Editing a nanobody against ribosomal protein mL53

An arginine on a helix carries its positive charge into a site that also includes hydrophobic strand residues and a proline-bearing loop. The site belongs to the target, large ribosomal subunit protein mL53 from Hyloidea, and the binder is a 124-residue nanobody. Every structure and binding effect described here is a computational prediction, not a measurement.

Target sequence: MAAAKGMNVVLKSVRSISVRLCPLRPNVQSTREFLEVINIKKIRTTNTNCKIDVDVRHDNSEPVVDILFGDGERLVIKSENVTCKEMLAKLSAVCSTKDQQAKEKK

Starting binder: QVQLQESGGGLVQAGGSLRLSCATSTHISSIAFMAWFRQAPGKEREFVAVLAPSFDATDYANSVKNRFTISRDNAKNTVYLQMNSLKPEDTAVYYCAADRRGSRWSGSPLDINWGQGTQVTVSS

Numbering runs sequentially along each chain, without an antibody scheme. The arginine is target Arg32, which forms a salt bridge with binder Asp99. All edits are in the binder, and each candidate is compared with the parent sequence, the best design so far.

Is binding gained or reduced with Gly107Pro? This CDR3 glycine grazes target Leu24, Arg25 and Pro26.

Result: Reduced, in the prediction. Proline grazes only Pro26, while binder Trp105 loses contacts with target Pro23 and Leu24, and binder Arg101 leaves target Glu36. Stiffening the backbone here probably displaces the loop.

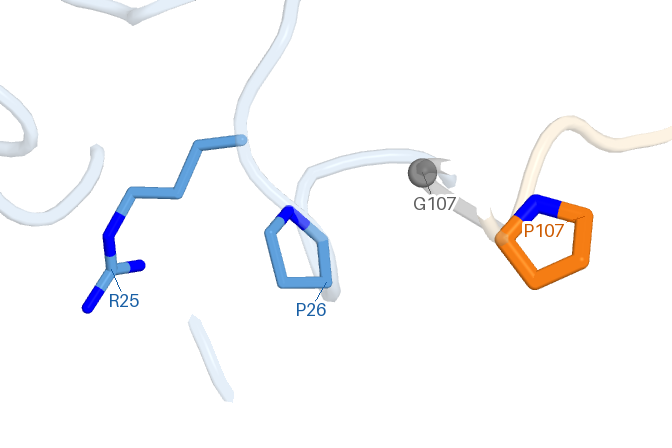
Gly107Pro near target Arg25 and Pro26, with old side chains gray, new ones orange and target residues blue. The close-ups each come from a single predicted structure, whose polar contacts are dashed; the text goes by what most predictions agree on, which may be fewer bonds.

Is this binder improved by Phe33Val/Thr58Ala? Phe33 in CDR1 rests against target Pro23 and Arg32, and Thr58 in CDR2 brushes target Val56.

Result: It appears so; predicted binding improves, and both edits enter the parent sequence. Val33 contacts target Pro23 and Leu24, while Ala58 still brushes Val56. A compact hydrophobic group may suit this loop better than a ring, though neither edit is tested alone.

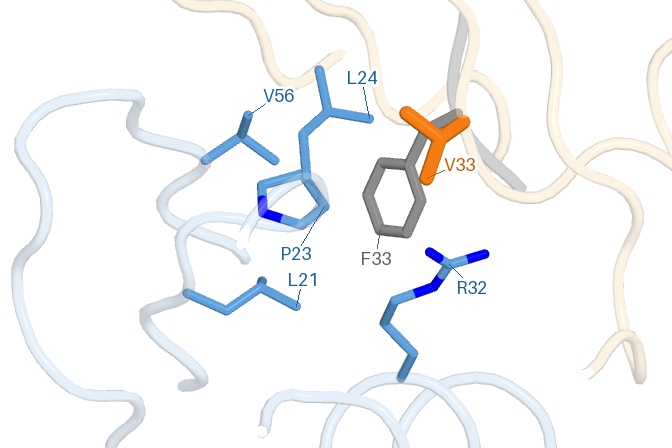
Phe33Val with target Pro23, Leu24 and Arg32.

True or false: Phe55Leu/Ala57Ser is predicted to bind less tightly than the parent sequence. In CDR2, Phe55 lies against target Leu35, Asn39, Ile52 and Val54, and Ala57 against Val54 and Val56.

Result: True, and by a wide margin. No reliable binding arrangement emerges. Leucine may underfill this largely hydrophobic patch, or serine's hydroxyl may sit poorly against the valines.

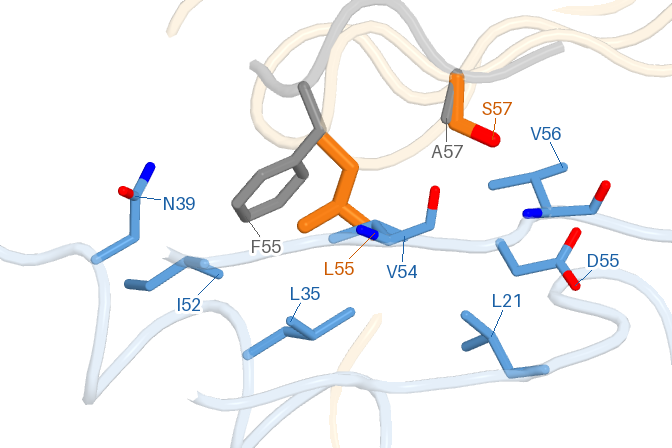
Phe55Leu/Ala57Ser laid onto the earlier pose, near target Leu35, Ile52, Val54 and Val56.

Would Val33Tyr/Arg101Asn bind better or worse? Val33 touches target Pro23 and Leu24, and Arg101 in CDR3 lies along target Glu36.

Result: Far worse in the model, which cannot place the binder with confidence. Tyrosine may crowd the target loop, and asparagine gives up a positive charge beside an acidic residue; either could be responsible.

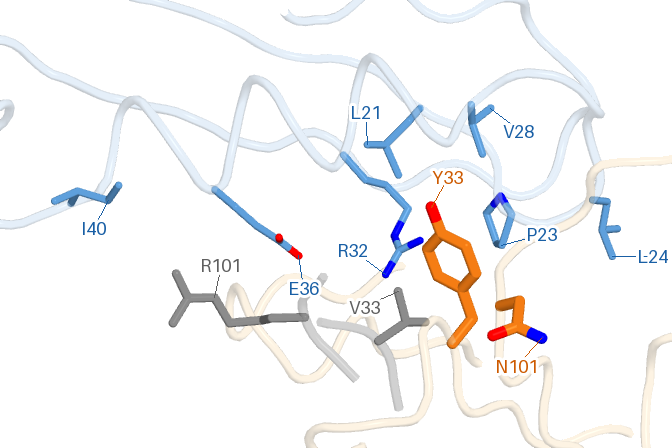
Val33Tyr/Arg101Asn with target Pro23, Leu24, Arg32 and Glu36.

Is binding gained or reduced with Trp105Ile? The CDR3 tryptophan presses against target Leu24 and Arg32 and hydrogen-bonds to the Arg25 backbone, while its own backbone bonds to target Gln29.

Result: Sharply reduced, as computed. The binder shifts, and Ile105 makes no lasting contact. Binder Leu110 reaches target Leu24, but binder Ser103 loses its bond to Gln29. Isoleucine lacks the broad ring and its hydrogen-bond donor, and apparently too little compensates.

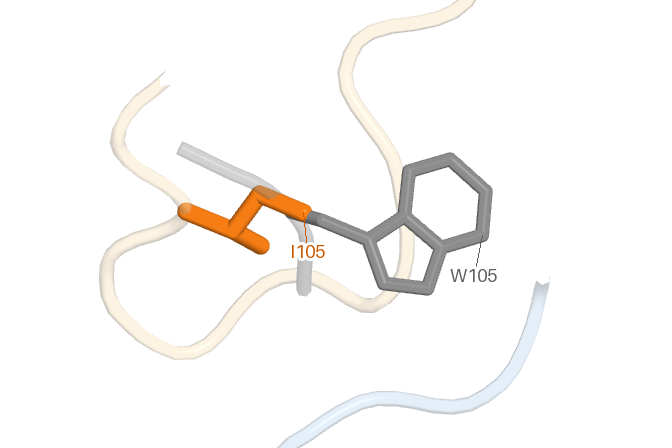
Trp105Ile, with the old binder laid onto the new pose and no target residue close enough to draw.

Is the binder improved by Val33Glu/Asp59Glu? Val33 meets target Pro23 and Leu24; Asp59 in CDR2 touches target Val56 and Arg57 and hydrogen-bonds to the His58 backbone.

Result: It appears not; predicted binding worsens greatly, with no dependable pose. A charge against proline and leucine is a plausible cause, although the longer side chain at 59 could contribute.

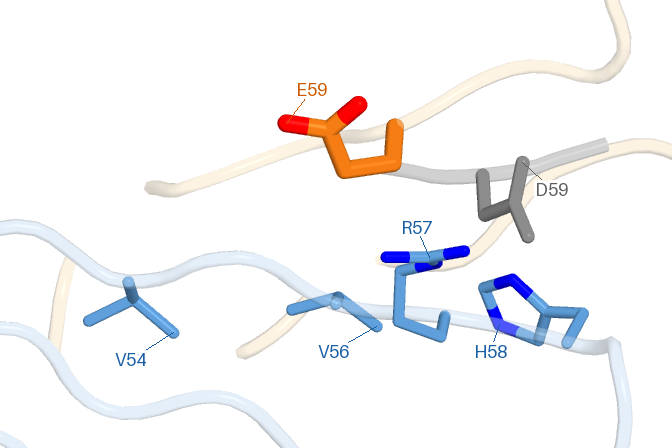
Asp59Glu beside target Val56, Arg57 and His58.

True or false: Phe55Leu/Ala57Glu/Arg101His is expected to bind less tightly than the parent sequence. Phe55 covers the target patch around Leu35 and Ile52, Ala57 meets target Val54 and Val56, and Arg101 meets target Glu36.

Result: True, much less tightly, and the modelled placement is uncertain. Glutamate would put a charge against the valines, and mostly neutral histidine may complement Glu36 poorly. The edits' effects cannot be separated.

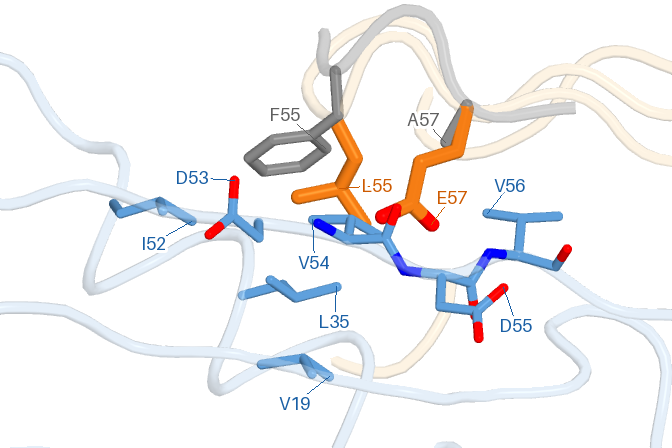
Phe55Leu/Ala57Glu laid onto the earlier pose, near target Leu35, Ile52, Val54 and Val56.

If I order Phe55Leu/Arg101Lys, should I expect better or worse binding? The original residues contact the target's hydrophobic patch and Glu36, respectively.

Result: Worse; predicted binding drops steeply and no convincing complex forms. Both edits preserve general character, so shape seems to matter, whether that of the aromatic ring or of arginine's flat tip.

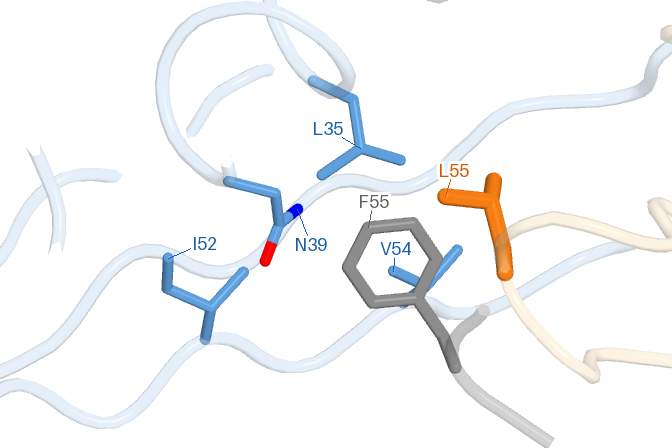
Phe55Leu with target Leu35, Asn39, Ile52 and Val54.

Is binding gained or reduced with Val50Asp/Phe55Gln? Val50 in CDR2 contacts target Leu24 and Val56, and Phe55 sits on the patch around target Ile52.

Result: Greatly reduced in the prediction, leaving no trustworthy pose. Both edits bring polar groups to greasy surfaces, which probably cannot repay the cost of shedding water.

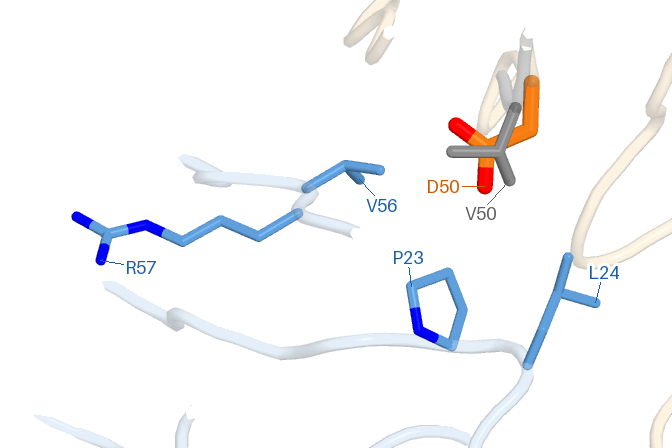
Val50Asp laid onto the earlier pose, near target Pro23, Leu24 and Val56.

Is the binder improved by Ala35Val/Ala58Leu? Ala35 in CDR1 only skims target Leu24, and Ala58 skims target Val56.

Result: It appears not; computed binding is much worse, and the binder finds no assured position. Such light contacts do not explain the loss, though the added bulk might disturb the binder's own packing.

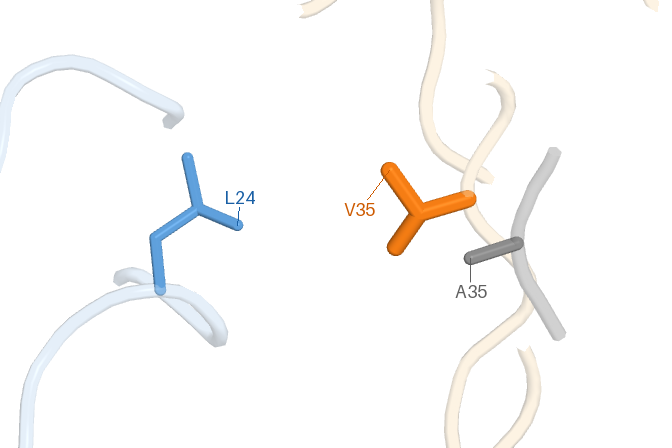
Ala35Val near target Leu24.

True or false: Arg100Trp/Ser103Thr is predicted to bind less tightly than the parent sequence. In CDR3, Arg100 grazes target Arg32, and the Ser103 backbone hydrogen-bonds to target Gln29.

Result: True, far less tightly. Trp100 still only grazes Arg32, Thr103 holds no stable contact, and binder Phe55 loses target Ile52. One or both larger side chains may reshape the loop.

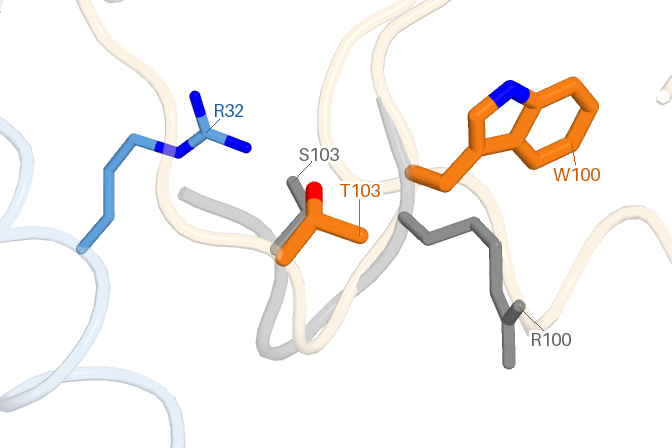
Arg100Trp/Ser103Thr with target Arg32.

Would Gly102Asp bind better or worse? The backbone of this CDR3 glycine hydrogen-bonds to target Glu36.

Result: Far worse by prediction, with no settled pose. The position may leave little room for a side chain or need glycine's backbone freedom, and aspartate could also repel Glu36.

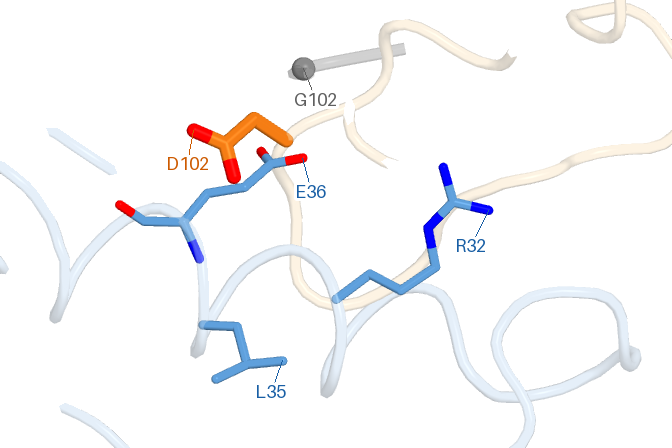
Gly102Asp laid onto the earlier pose, near target Arg32, Leu35 and Glu36.

Is binding gained or reduced with Trp105Met? The tryptophan contacts target Leu24, Arg25, Gln29 and Arg32.

Result: Heavily reduced in the model. Methionine merely brushes Gln29 and Arg32, binder Val50 loses target Val56, and binder Phe55 loses target Ile52. As with isoleucine, the ring's contacts seem to go without adequate replacement.

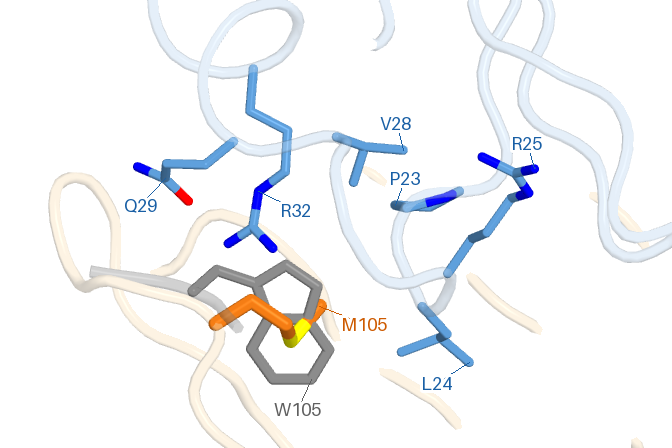
Trp105Met with target Leu24, Arg25, Gln29 and Arg32.

Is the binder improved by Val33Leu/Gly102Ser? Val33 rests on target Pro23 and Leu24, and Gly102 bonds through its backbone to target Glu36.

Result: It appears not; predicted binding falls a long way, and the pose is unreliable. This fits a preference for glycine at 102, but leucine may also be too large at 33.

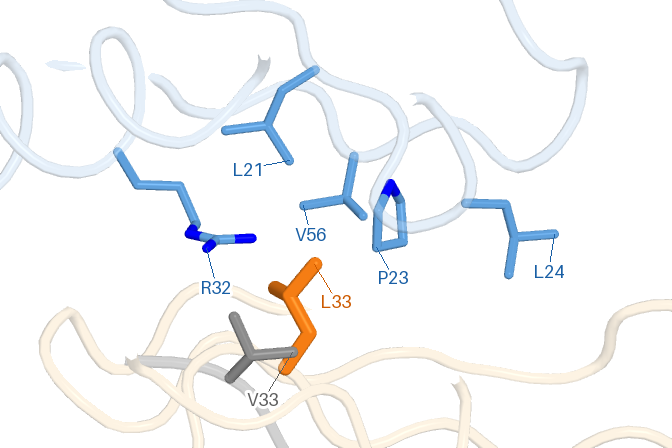
Val33Leu with target Pro23, Leu24 and Arg32.

True or false: Ala52Leu/Trp105Pro/Ser108Asp is predicted to bind less tightly than the parent sequence. Ala52 in CDR2 grazes target Val56, Trp105 contacts target Leu24, Arg25, Gln29 and Arg32, and Ser108 makes no regular contact.

Result: False; it is predicted to bind more tightly, and all three edits are carried forward. Leu52 packs against target Pro23 and Val56, and binder Leu110 picks up target Leu24. Neither Pro105 nor Asp108 keeps hold of the target. There are costs: binder Val33 loses Leu24, Val50 loses Val56, Ser103 loses Gln29, and binder Arg104 nears the like-charged target Arg32. Leu52's added hydrophobic contact, perhaps with a reshaped CDR3, may offset the missing tryptophan, but no edit can be credited alone.

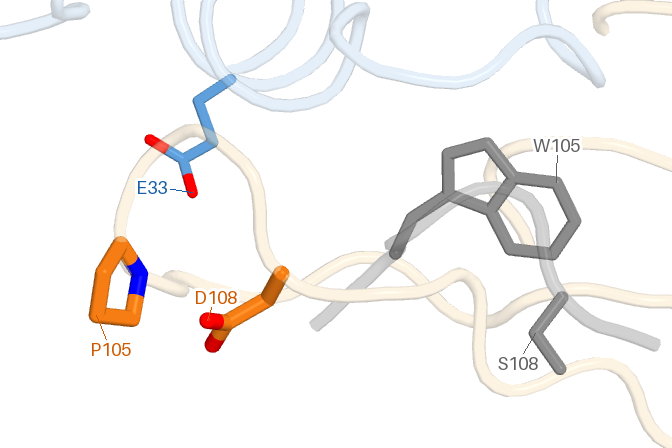
Trp105Pro/Ser108Asp near target Glu33, with the old binder laid onto the new pose.

Should I expect better or worse binding from Asp59Thr? The aspartate touches target Val56 and Arg57 and hydrogen-bonds to the His58 backbone.

Result: Better; predicted binding improves and the edit is kept. Threonine retains Val56 and Arg57 without the hydrogen bond. Binder Val50 gains target Pro23, and binder Pro109 gains target Leu24 and Arg25. A neutral, branched side chain may let the surfaces settle closer.

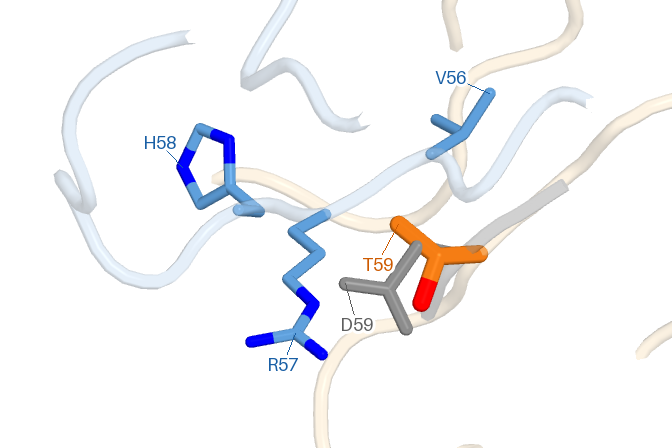
Asp59Thr beside target Val56, Arg57 and His58.

The best design overall carries Phe33Val/Ala52Leu/Thr58Ala/Asp59Thr/Trp105Pro/Ser108Asp. It is predicted to bind far better than the starting binder, with a confidently modelled interface.

Final binder: QVQLQESGGGLVQAGGSLRLSCATSTHISSIAVMAWFRQAPGKEREFVAVLLPSFDAATYANSVKNRFTISRDNAKNTVYLQMNSLKPEDTAVYYCAADRRGSRPSGDPLDINWGQGTQVTVSS

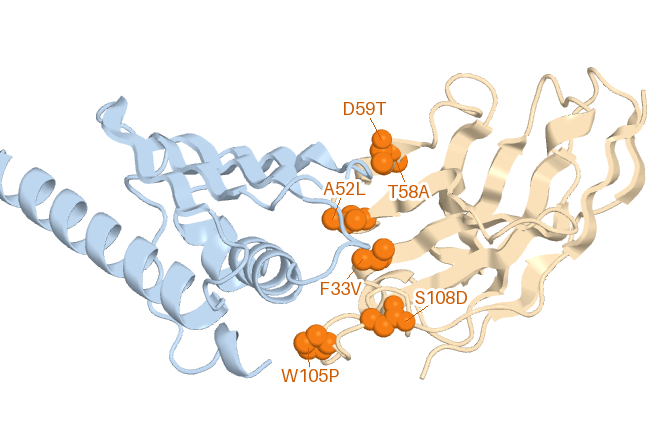
The whole final complex, with the target pale blue, the binder pale orange and side chains that differ from the start as orange spheres.

What does this target want? The predictions favor hydrophobic cover for target Pro23 and Leu24, supplied by binder Val33, Phe37, Phe47, Val50, Leu52, Pro109 and Leu110. They favor aromatic Phe55 over target Leu35, Ile52 and Val54, small Ala57 against the strand valines, and neutral Thr59 beside target Val56 and Arg57. Every candidate replacing Phe55 fares much worse, though each carries other edits.

Along the target helix, the favored design keeps Asp99 paired with target Arg32, Arg101 against target Glu36, and a Ser103 backbone bond to target Gln29, which reappears in the final model. The predictions argue against proline at binder 107 and aspartate at 102 and, less directly, against any side chain at 102, polar groups at 33, 50, 55 and 57, and extra bulk at 33, 35 or 58. Replacing Trp105 on its own is disfavored in both forms tried; its loss is tolerated as proline, together with Leu52 and Asp108.